Student: The target is an SLAP domain-containing protein from Alkalibacillus.
Target sequence: MQRLMFEPKWDKTIADQDRKWIKAQFNQLIFADDSSIQFTILKHAYNHRNHLLVTVLIHNLSDQPVRLDSTIIDWANQATGTFTVPIDIQAKHSMPWTFIFTDYKTPIDEDDELVIRGWCKKS
Starting nanobody, numbered sequentially along the chain: QVQLQESGGGLVEAGGSLRLSCLGSGLSAIWIEAGWFRQAPGKEREFVASINGQIDDTNYADSVKGRFTISRDNAKNTVYLQMSSLKPEDTAVYYCAGDFALTDLVWGQGTQVTVSS

Predicted structure:
């Protein structure tokens, strides 16, 4: 059974209203029997330097903890970036996170999917 | 609705120090990033400093590196700008900006910093 978790800094500082809203969004989701990483987009916005902020639920649908380290993530053909999430996402857990894309194409279509494209490997 | 209020501005002698505060209120949402900008008379608003709260990364404009420090106090929902070795060219209105996970960008109203020779 998929469960919701929060990264420690998020957990300490999130407002009760936002926590409840995220739980409600999570509880509406139906997951296929899948052992992959998937994303649900919650909101996009633009930061004070006009970079694209995308807040998602990261779903670990597998039976193992997963760490996103130097992971290439595309949002369709409109944005791409390389990201590291600093903690493990536990098996069968979903976690909110915000990705910041410095390069993107407008207009943004939130119906497009975020997908992992690959990893930046050390030799 | 999140609101930001700056404080701590004022008049200070060159070489002095000043600490600006930016208090978030309302929804108290997750600070993804916080930033300080400034605008001097007759100039465009310019970036001063930012902090990314998810990965503890900071950025500074070249003109303030080594003199200014941005920091957060999550318990107080407050972002600080510690300014040291102040110069007359640091004279400006300083604005706080907040980038939150579930809300749009929020700006404060600004606080005046005046550095005298």
């Amino acid at each position: 059974m998929q469960r919701l978790m929060f990264e420690p800094k998020w957990d300490k500082t999130i407002a009760d209203q936002d926590r409840k809203w995220i739980k409600a969004q999570f509880n509406q989701l139906i997951f296929a029997d899948d052992s992959s990483i998937q994303f649900t987009i919650l909101k996009h916005a633009y930061n004070h330097r006009n970079h694209l902020l995308v807040t998602v639920l990261i779903h670990n649908l597998s039976d193992q903890p997963v760490r996103l380290d130097s992971t290439i993530i595309d949002w369709a053909n409109q944005a791409t970036g390389t990201f590291t999430v600093p903690i493990d996402i536990q098996a069968k857990h979903s976690m909110p996170w915000t990705f910041i894309f410095t390069d993107y194409k407008t207009p943004i279509d939130e119906d497009d999917e975020l997908v992992i494209r690959g990893w930046c490997k050390k030799s | 609705q999140v609101q930001l209020q700056e404080s701590g501005g004022g008049l200070v002698e060159a070489g002095g120090s000043l600490r600006l505060s930016c208090l978030g209120s309302g929804l108290s949402a997750i600070w993804i990033e916080a930033g300080w900008f400034r605008q001097a008379p007759g100039k465009e608003r310019e970036f001063v400093a930012s902090i990314n709260g998810q990965i503890d990364d900071t950025n500074y404009a070249d003109s303030v590196k080594g003199r200014f420090t941005i920091s957060r106090d999550n318990a107080k929902n407050t972002v600080y700008l510690q300014m040291s070795s102040l110069k007359p060219e640091d004279t400006a209105v300083y604005y706080c900006a907040g980038d939150f996970a579930l809300t749009d960008l929020v700006w404060g109203q600004g606080t005046q910093v005046t550095v005298s020779s």

Tutor: Every structure and every outcome we discuss is computed, a model's estimate of binding and not a laboratory measurement.

Student: I would like to ask, if you don't mind, whether Leu105Pro, in the binder's CDR3, is bad news for the predicted binding.

Tutor: No, it's good news: the variant is predicted to bind better, and it becomes the parent. In the starting design, Leu105 packs against the target's Asn47 and His48. Pro105 makes only slight contact with the target's Tyr46 and His48. Nearby, the binder's Val106 gains a backbone hydrogen bond to His48, and its Ile55 reaches the target's Pro86, while Glu33 loses its packing on His48. A plausible reason is that a greasy leucine gains little beside polar Asn47 and His48, so giving up that contact costs little.

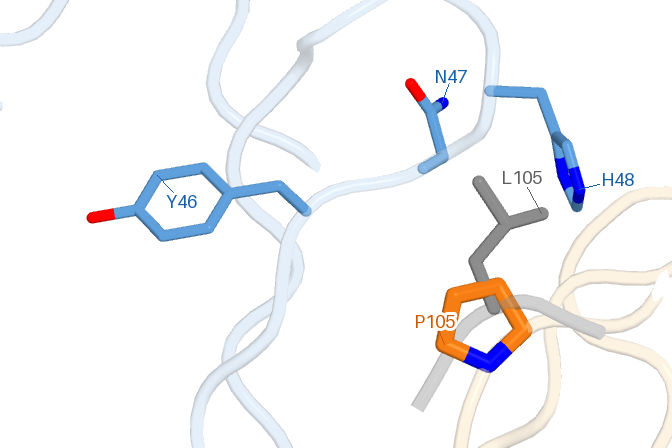
Leu105Pro, with the old side chain in gray, the new one in orange and the target's Tyr46, Asn47 and His48 in blue. Dashes in these pictures mark polar contacts in a single prediction; a bond that most other predictions lack is treated as absent in the text.

Student: Now Ile32Phe, in CDR1. Which better describes this variant: a stronger predicted binder than the parent, or a weaker one?

Tutor: A weaker one, by a large predicted margin, so the parent stays. Ile32 sits in a nonpolar patch of the target, against Leu53, Thr98 and Ile100. With Phe32 the model no longer settles on a convincing placement of the binder, so there are no new contacts to read. The likely problem is size: the flat aromatic ring is bulkier than isoleucine and may not fit the space.

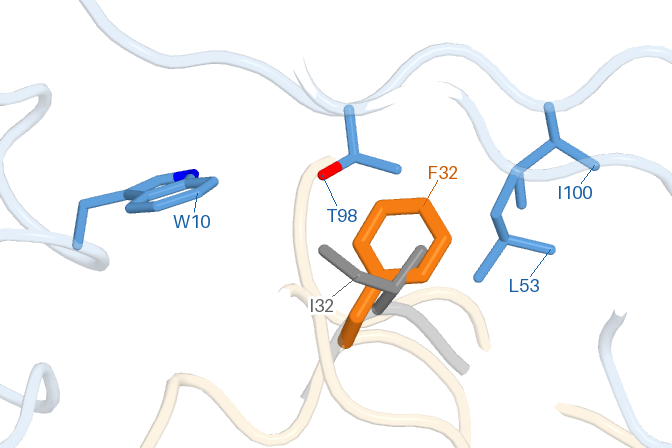
Ile32Phe, with the target's Trp10, Leu53, Thr98 and Ile100 drawn.

Student: Is the Thr103Arg variant, changed in CDR3, predicted to bind the target less well than the parent?

Tutor: No; better binding is predicted, and this variant becomes the parent. Thr103 has only a glancing contact with the target's Lys43. Arg103 forms a salt bridge with the target's Asp18, on a helix. The binder's Ala101 loses a backbone hydrogen bond to the target's Thr55, but the prediction still improves. The natural inference is that a positive charge now meets a negative one where threonine offered no charge at all.

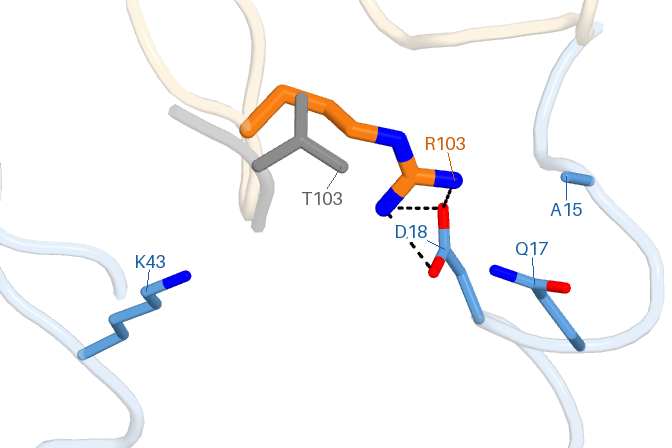
Thr103Arg, with the target's Ala15, Gln17, Asp18 and Lys43 drawn.

Student: Assuming the Ala97Val variant, at the start of CDR3, were built, would it be expected to beat the parent at binding the target?

Tutor: Probably not; it is predicted to fall far short, and the parent is kept. Ala97 packs on the target's His48, and so does Val97. The binder's Pro105 even picks up packing on the target's Asn47. The contacts therefore don't explain so large a drop. Valine is bulkier than alanine, so crowding is possible, but that is only a guess.

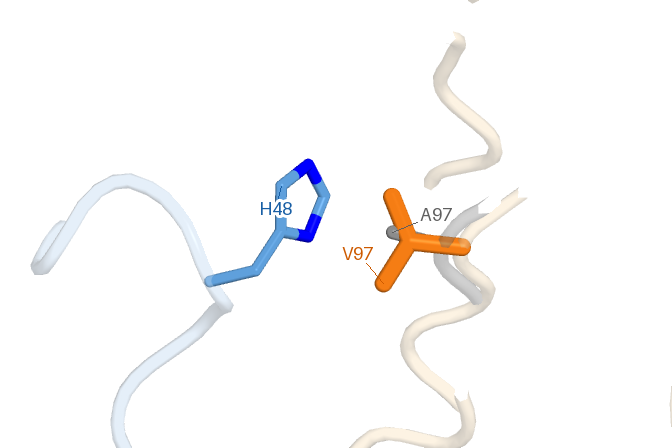
Ala97Val, with the target's His48 drawn.

Student: In what direction, if any, would Ile32Leu in CDR1 move predicted binding to the target?

Tutor: Downward, plainly, though less than Ile32Phe does in the predictions. The parent is unchanged. Leu32 still packs on the target's Leu53 and Thr98 but loses Ile100. Elsewhere, the binder's Asp99 gains packing on Leu53, and its Leu102 loses packing on the target's Thr55. Leucine is as greasy as isoleucine and the same size, so the shape of the side chain probably matters here.

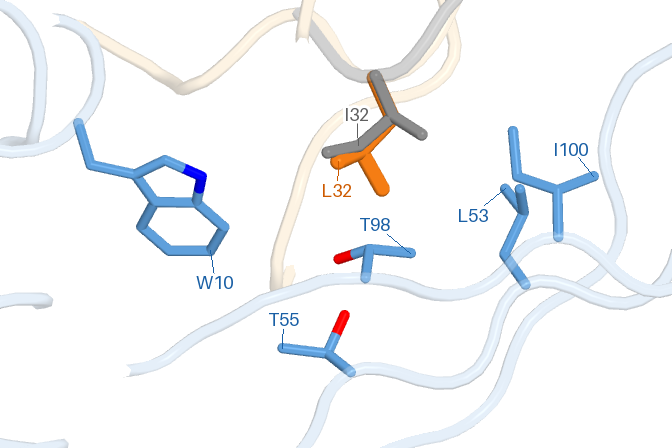
Ile32Leu, with the target's Trp10, Leu53, Thr55, Thr98 and Ile100 drawn.

Student: Is Ile30Val, also in CDR1, bad news for the predicted binding?

Tutor: No, it's good news: binding is predicted to improve, and the variant becomes the parent. Ile30 packs on the target's Trp10, Thr13 and Ile14. Val30 keeps Trp10 and Ile14 but gives up Thr13. Next door, the binder's Ala29 gains a backbone-to-backbone hydrogen bond with that same Thr13. Perhaps the smaller valine lets the two chains come close enough for it, while staying nonpolar enough for Trp10 and Ile14.

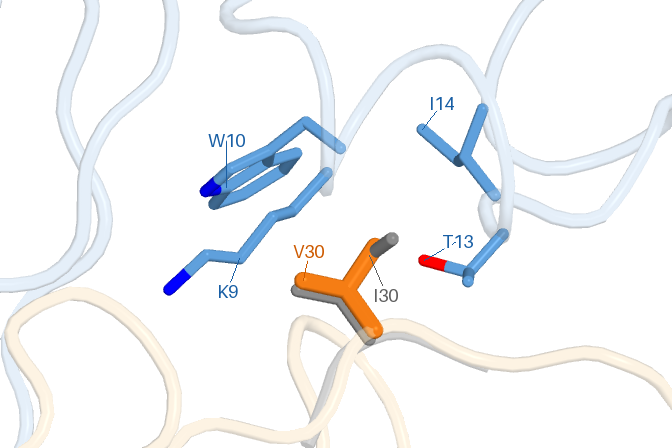
Ile30Val, with the target's Lys9, Trp10, Thr13 and Ile14 drawn.

Student: Take Leu27Gly, at the start of CDR1. Is the variant a stronger predicted binder than the parent, or a weaker one?

Tutor: Neither; it is predicted to bind equivalently, and the parent stays. In the parent, Leu27 packs on the target's Ala15. Gly27, with no side chain, has no lasting contact with the target. The neighbouring Ser28 now packs on Ala15 but loses its side-chain hydrogen bond to the backbone of the target's Thr13. Leu27 seems to contribute little, perhaps because alanine offers so small a surface to pack on.

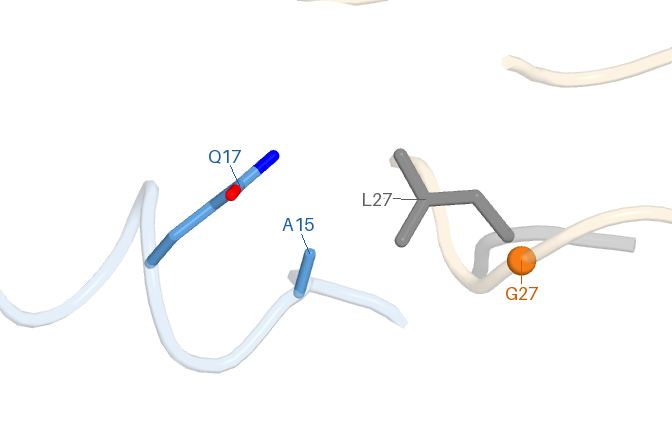
Leu27Gly, with the target's Ala15 and Gln17 drawn.

Student: And Leu102Phe, in CDR3: is its predicted binding weaker than the parent's?

Tutor: No, comparable binding is predicted, so the parent stays. Leu102 sits among the target's Asp18, Trp21, Ile22, Lys43 and Thr55. Phe102 keeps all five and adds Trp10. The site appears to accept either a large aliphatic or an aromatic side chain, but the extra contact brings no predicted gain.

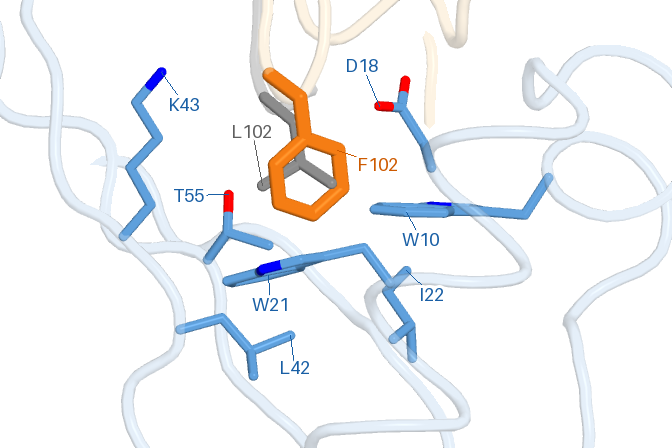
Leu102Phe, with the target's Trp10, Asp18, Trp21, Ile22, Leu42, Lys43 and Thr55 drawn.

Student: Back to position 32. Would an Ile32Pro variant, if built, be expected to beat the parent?

Tutor: Probably not; it is predicted to fall far short, and the parent remains. Pro32 keeps packing on the target's Thr98 but loses Leu53 and Ile100. The binder's Glu33 gains a salt bridge with the target's Arg49 and a hydrogen bond to His51, and Ser50 gains one to Arg49. Against that, Ser28 loses its bond to the Thr13 backbone, Gly53 its backbone bond to the target's Lys9, and Leu102 its packing on Lys43. The new polar contacts evidently don't make up for the lost nonpolar ones and the other losses.

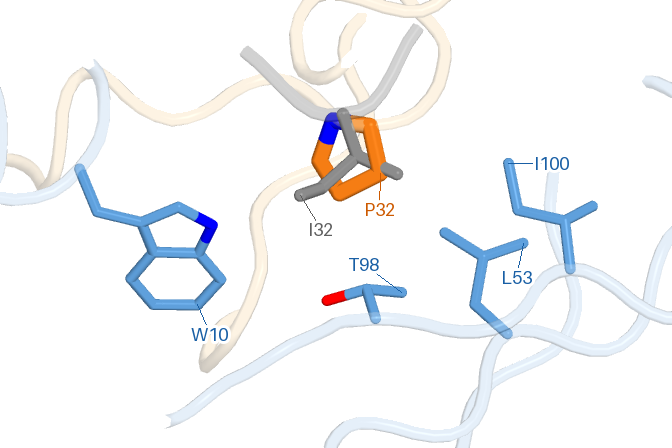
Ile32Pro, with the target's Trp10, Leu53, Thr98 and Ile100 drawn.

Student: In what direction would Ile32Tyr move predicted binding?

Tutor: Downward, by a large predicted margin; the parent is kept. As with Phe32, the model finds no placement it trusts, so the contacts of Tyr32 can't be read. Tyrosine adds a polar hydroxyl to a bulky ring, and neither seems suited to the space isoleucine fills beside Leu53 and Ile100.

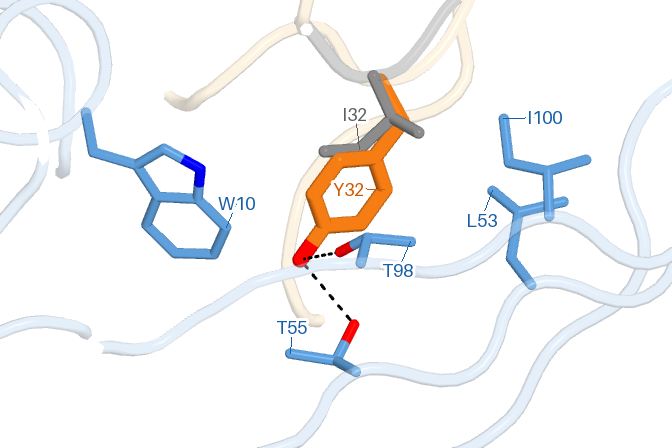
Ile32Tyr, with the target's Trp10, Leu53, Thr55, Thr98 and Ile100 drawn.

Student: Is Ala29Ile, in CDR1, bad news for the predicted binding?

Tutor: Yes, it's bad news: the predicted binding is weaker, and the parent stays. Yet Ile29 keeps the backbone-to-backbone hydrogen bond with the target's Thr13 that Ala29 makes. The binder's Ser28 gains a similar bond with Ala15, and Leu102 a backbone bond to Lys43. Nothing in these contacts explains the loss, though the larger side chain is an obvious suspect.

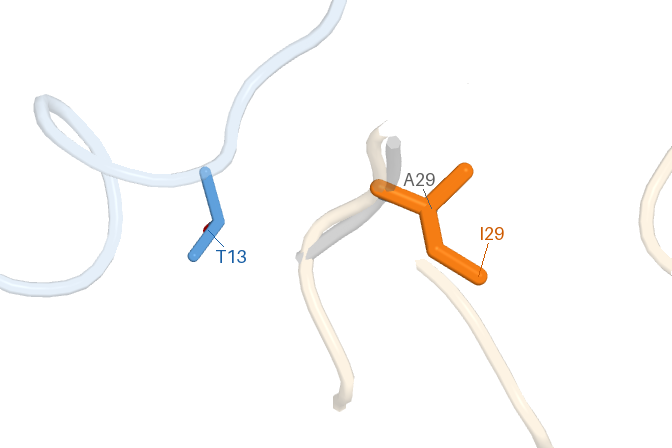
Ala29Ile, with the target's Thr13 drawn.

Student: Pro105Leu puts the starting residue back in CDR3. Does it give a stronger predicted binder than the parent, or a weaker one?

Tutor: A weaker one, according to the prediction, so proline stays in the parent. Leu105 packs on the target's His48, where Pro105 has only light contact with Tyr46 and His48. The binder's Ile32 gains Trp10, Glu33 gains His48, and Leu102 gains a backbone bond to Lys43. But Val106 loses its backbone hydrogen bond to His48, and Phe37 its packing on the target's Arg49. That agrees with the first variant: more greasy contact at His48 doesn't seem to pay.

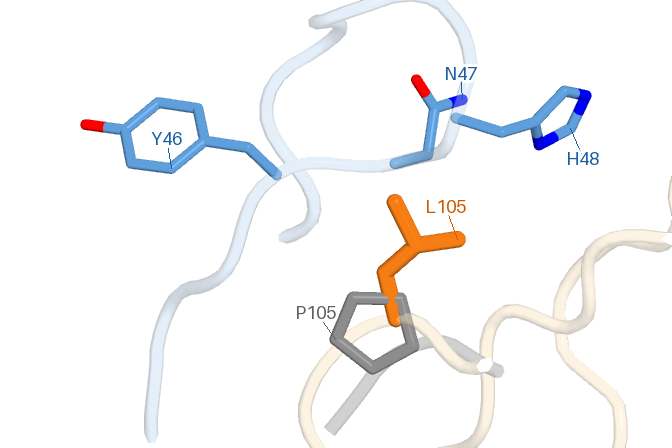
Pro105Leu, with the target's Tyr46, Asn47 and His48 drawn.

Student: Is the Gln54Leu variant, changed in CDR2, predicted to bind less well than the parent?

Tutor: Yes, the predicted binding is weaker, and the parent is kept. Gln54 hydrogen-bonds to the target's Trp10 and to the backbone of Thr98, and packs on Trp97 and Thr98. Leu54 packs on Lys9, Trp10 and Trp97, but cannot make either hydrogen bond. Other contacts shift too: Ile32 trades Leu53 and Ile100 for Trp10, and Glu33 trades its bond to Asn47 for packing on Ile100, while Asp99 gains a bond to Asn47. The lost polar side chain is the likeliest cause.

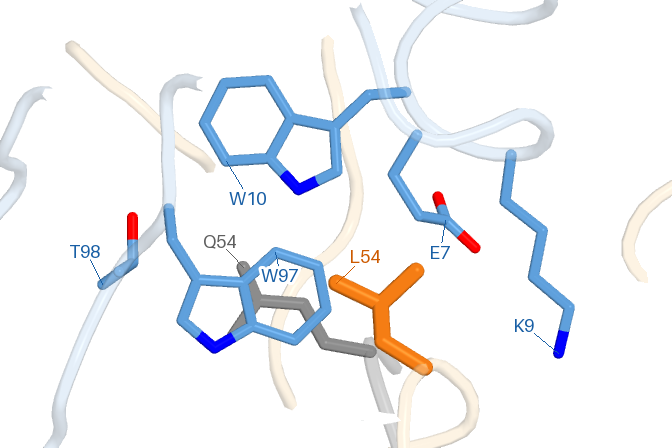
Gln54Leu, with the target's Glu7, Lys9, Trp10, Trp97 and Thr98 drawn.

Student: If the Ala101Gly variant, in CDR3, were built, would it be expected to beat the parent?

Tutor: Probably not; it is predicted to fall short, and the parent stays. Ala101 packs on the target's Trp10. Gly101 loses that packing but makes a backbone hydrogen bond to Thr55. The binder's Asp104 gains a salt bridge with Lys43, while Leu102 loses its packing there. Even alanine's single methyl group may be worth keeping against a large aromatic residue.

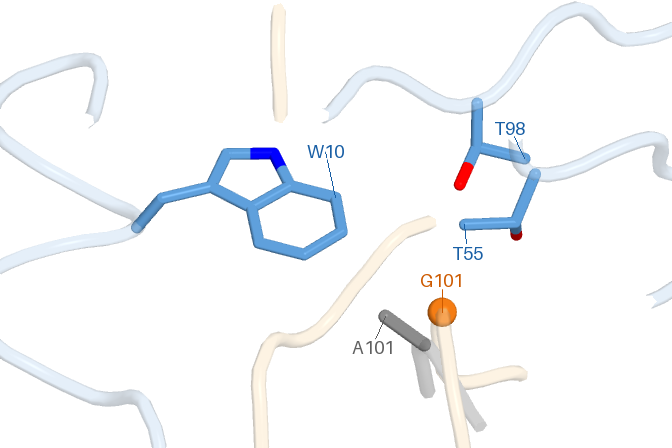
Ala101Gly, with the target's Trp10, Thr55 and Thr98 drawn.

Student: In what direction would Ile32Trp move predicted binding?

Tutor: Downward, and far, in the predictions; the parent holds. Trp32 packs on the target's Trp10 and loses Leu53, Thr98 and Ile100 altogether. Ser50 gains a hydrogen bond to Arg49. The large ring system is probably too big for isoleucine's place.

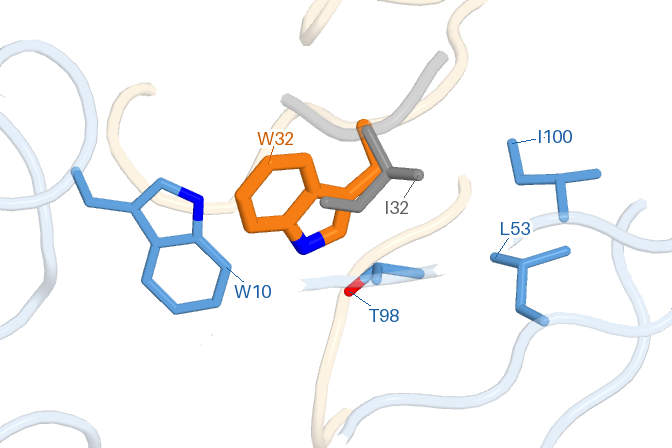
Ile32Trp, with the target's Trp10, Leu53, Thr98 and Ile100 drawn.

Student: Is Ser28Gly, in CDR1, bad news for the predicted binding?

Tutor: Yes, it's bad news: binding is predicted to weaken, and the parent stays. Ser28's side chain hydrogen-bonds to the backbone of the target's Thr13. Gly28 has no side chain to do so, and only grazes Thr13, Ala15 and Asp18. The lost bond may contribute, but it can't be the whole story, since Leu27Gly also loses it and is predicted to hold level.

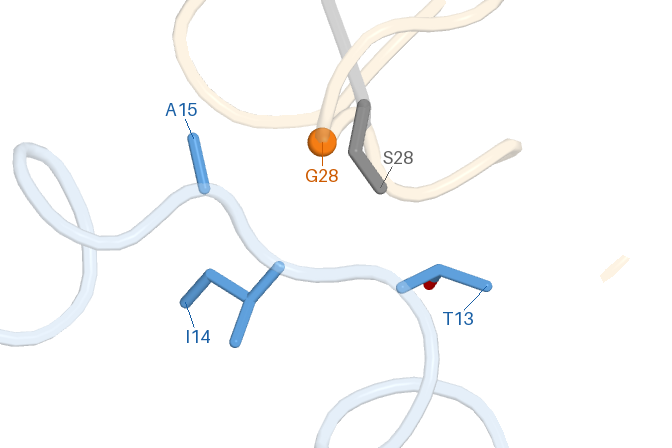
Ser28Gly, with the target's Thr13, Ile14 and Ala15 drawn.

Student: What about Pro105Ile: a stronger predicted binder than the parent, or a weaker one?

Tutor: A weaker one, by prediction, and the parent is unchanged. Ile105 packs on the target's His48, and Glu33 gains packing on His48 and Ile100. Once more, Val106 loses its backbone hydrogen bond to His48. Both greasy replacements for Pro105 lose that bond, which may be part of the reason they trail.

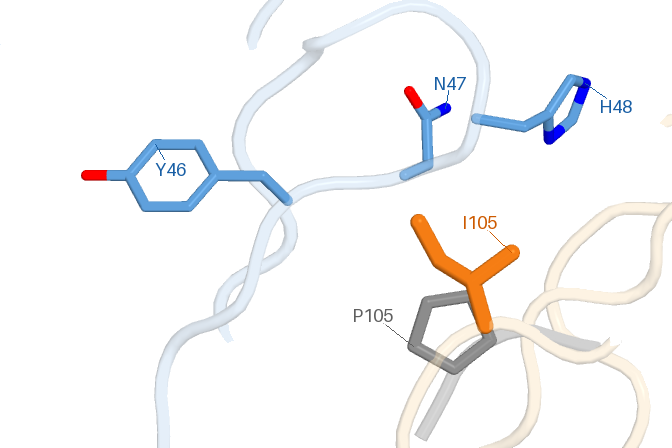
Pro105Ile, with the target's Tyr46, Asn47 and His48 drawn.

Student: Is Asp99Gln, in CDR3, predicted to weaken binding relative to the parent?

Tutor: No, comparable binding is predicted, so the parent stays. Asp99 packs on the target's Asn47 and His48, and hydrogen-bonds to both the side chain and the backbone of His48. Gln99 gives up those bonds, keeps Asn47 and packs on Leu53. Leu102 gains a backbone bond to Lys43. The new contacts may offset the lost ones, so a negative charge doesn't look essential here.

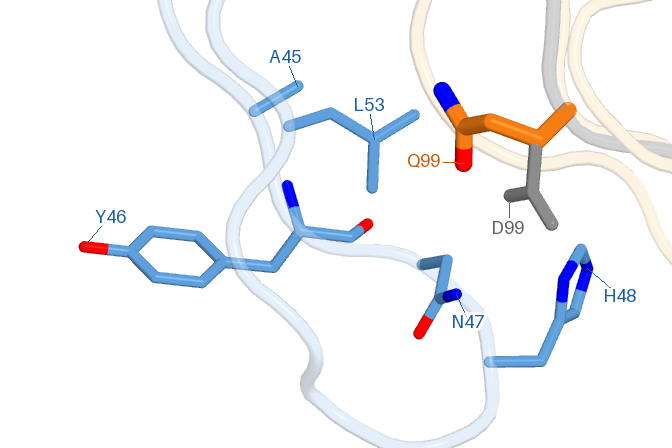
Asp99Gln, with the target's Ala45, Tyr46, Asn47, His48 and Leu53 drawn.

Student: Assuming the Asn59Gln variant, in CDR2, were built, would it be expected to beat the parent?

Tutor: Probably not; they are predicted to be even, and the parent stays. Asn59 only brushes the target's Arg49, while the longer Gln59 hydrogen-bonds to it. That one extra polar contact adds nothing noticeable to the prediction.

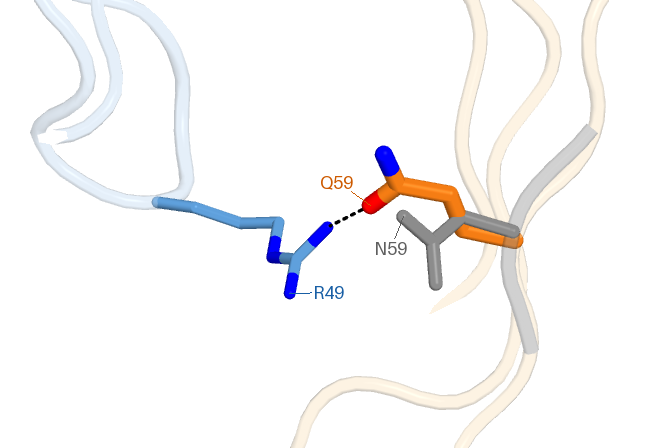
Asn59Gln, with the target's Arg49 drawn.

Student: Which design is predicted to be best overall, then?

Tutor: The parent carrying Leu105Pro, Thr103Arg and Ile30Val, predicted to bind far better than the starting nanobody.
Best design: QVQLQESGGGLVEAGGSLRLSCLGSGLSAVWIEAGWFRQAPGKEREFVASINGQIDDTNYADSVKGRFTISRDNAKNTVYLQMSSLKPEDTAVYYCAGDFALRDPVWGQGTQVTVSS

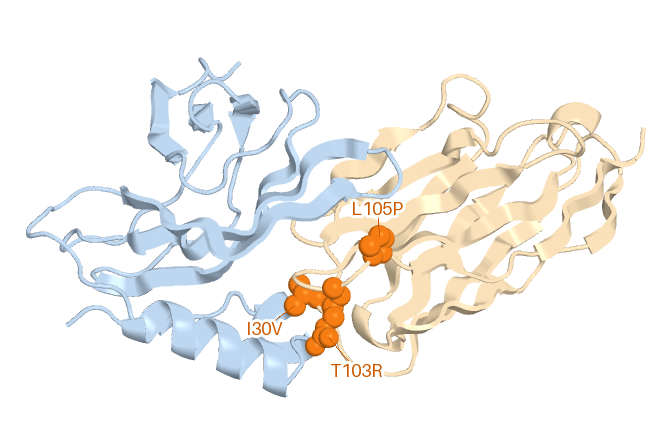
The whole final complex, with the target in pale blue, the binder in pale orange and the side chains that differ from the start as orange spheres.

Student: What does this target want from a binder?

Tutor: The predictions favor a compact, nonpolar centre with polar and charged contacts around it. Position 32 is the most demanding: isoleucine suits Leu53, Thr98 and Ile100, and leucine, proline and the aromatic residues all lose ground. Valine is favored at 30, against Trp10 and Ile14. Position 102 wants a large nonpolar side chain, and either leucine or phenylalanine serves.

Around that centre, glutamine at 54 is favored for its hydrogen bonds to Trp10 and the Thr98 backbone, and arginine at 103 for its salt bridge with Asp18. Serine at 28 is preferred to glycine, though the reason is less certain. Small residues are favored at 29, 97 and 101: alanine beats something bulkier at the first two, and glycine at the third. At 105, proline is preferred to leucine or isoleucine beside His48.

Positions 27, 59 and 99 look more tolerant, at least of the single change tried at each. What to avoid, on these predictions, is bulk at 32, 29 or 97, a greasy replacement for Gln54, and the assumption that more contacts always mean tighter predicted binding.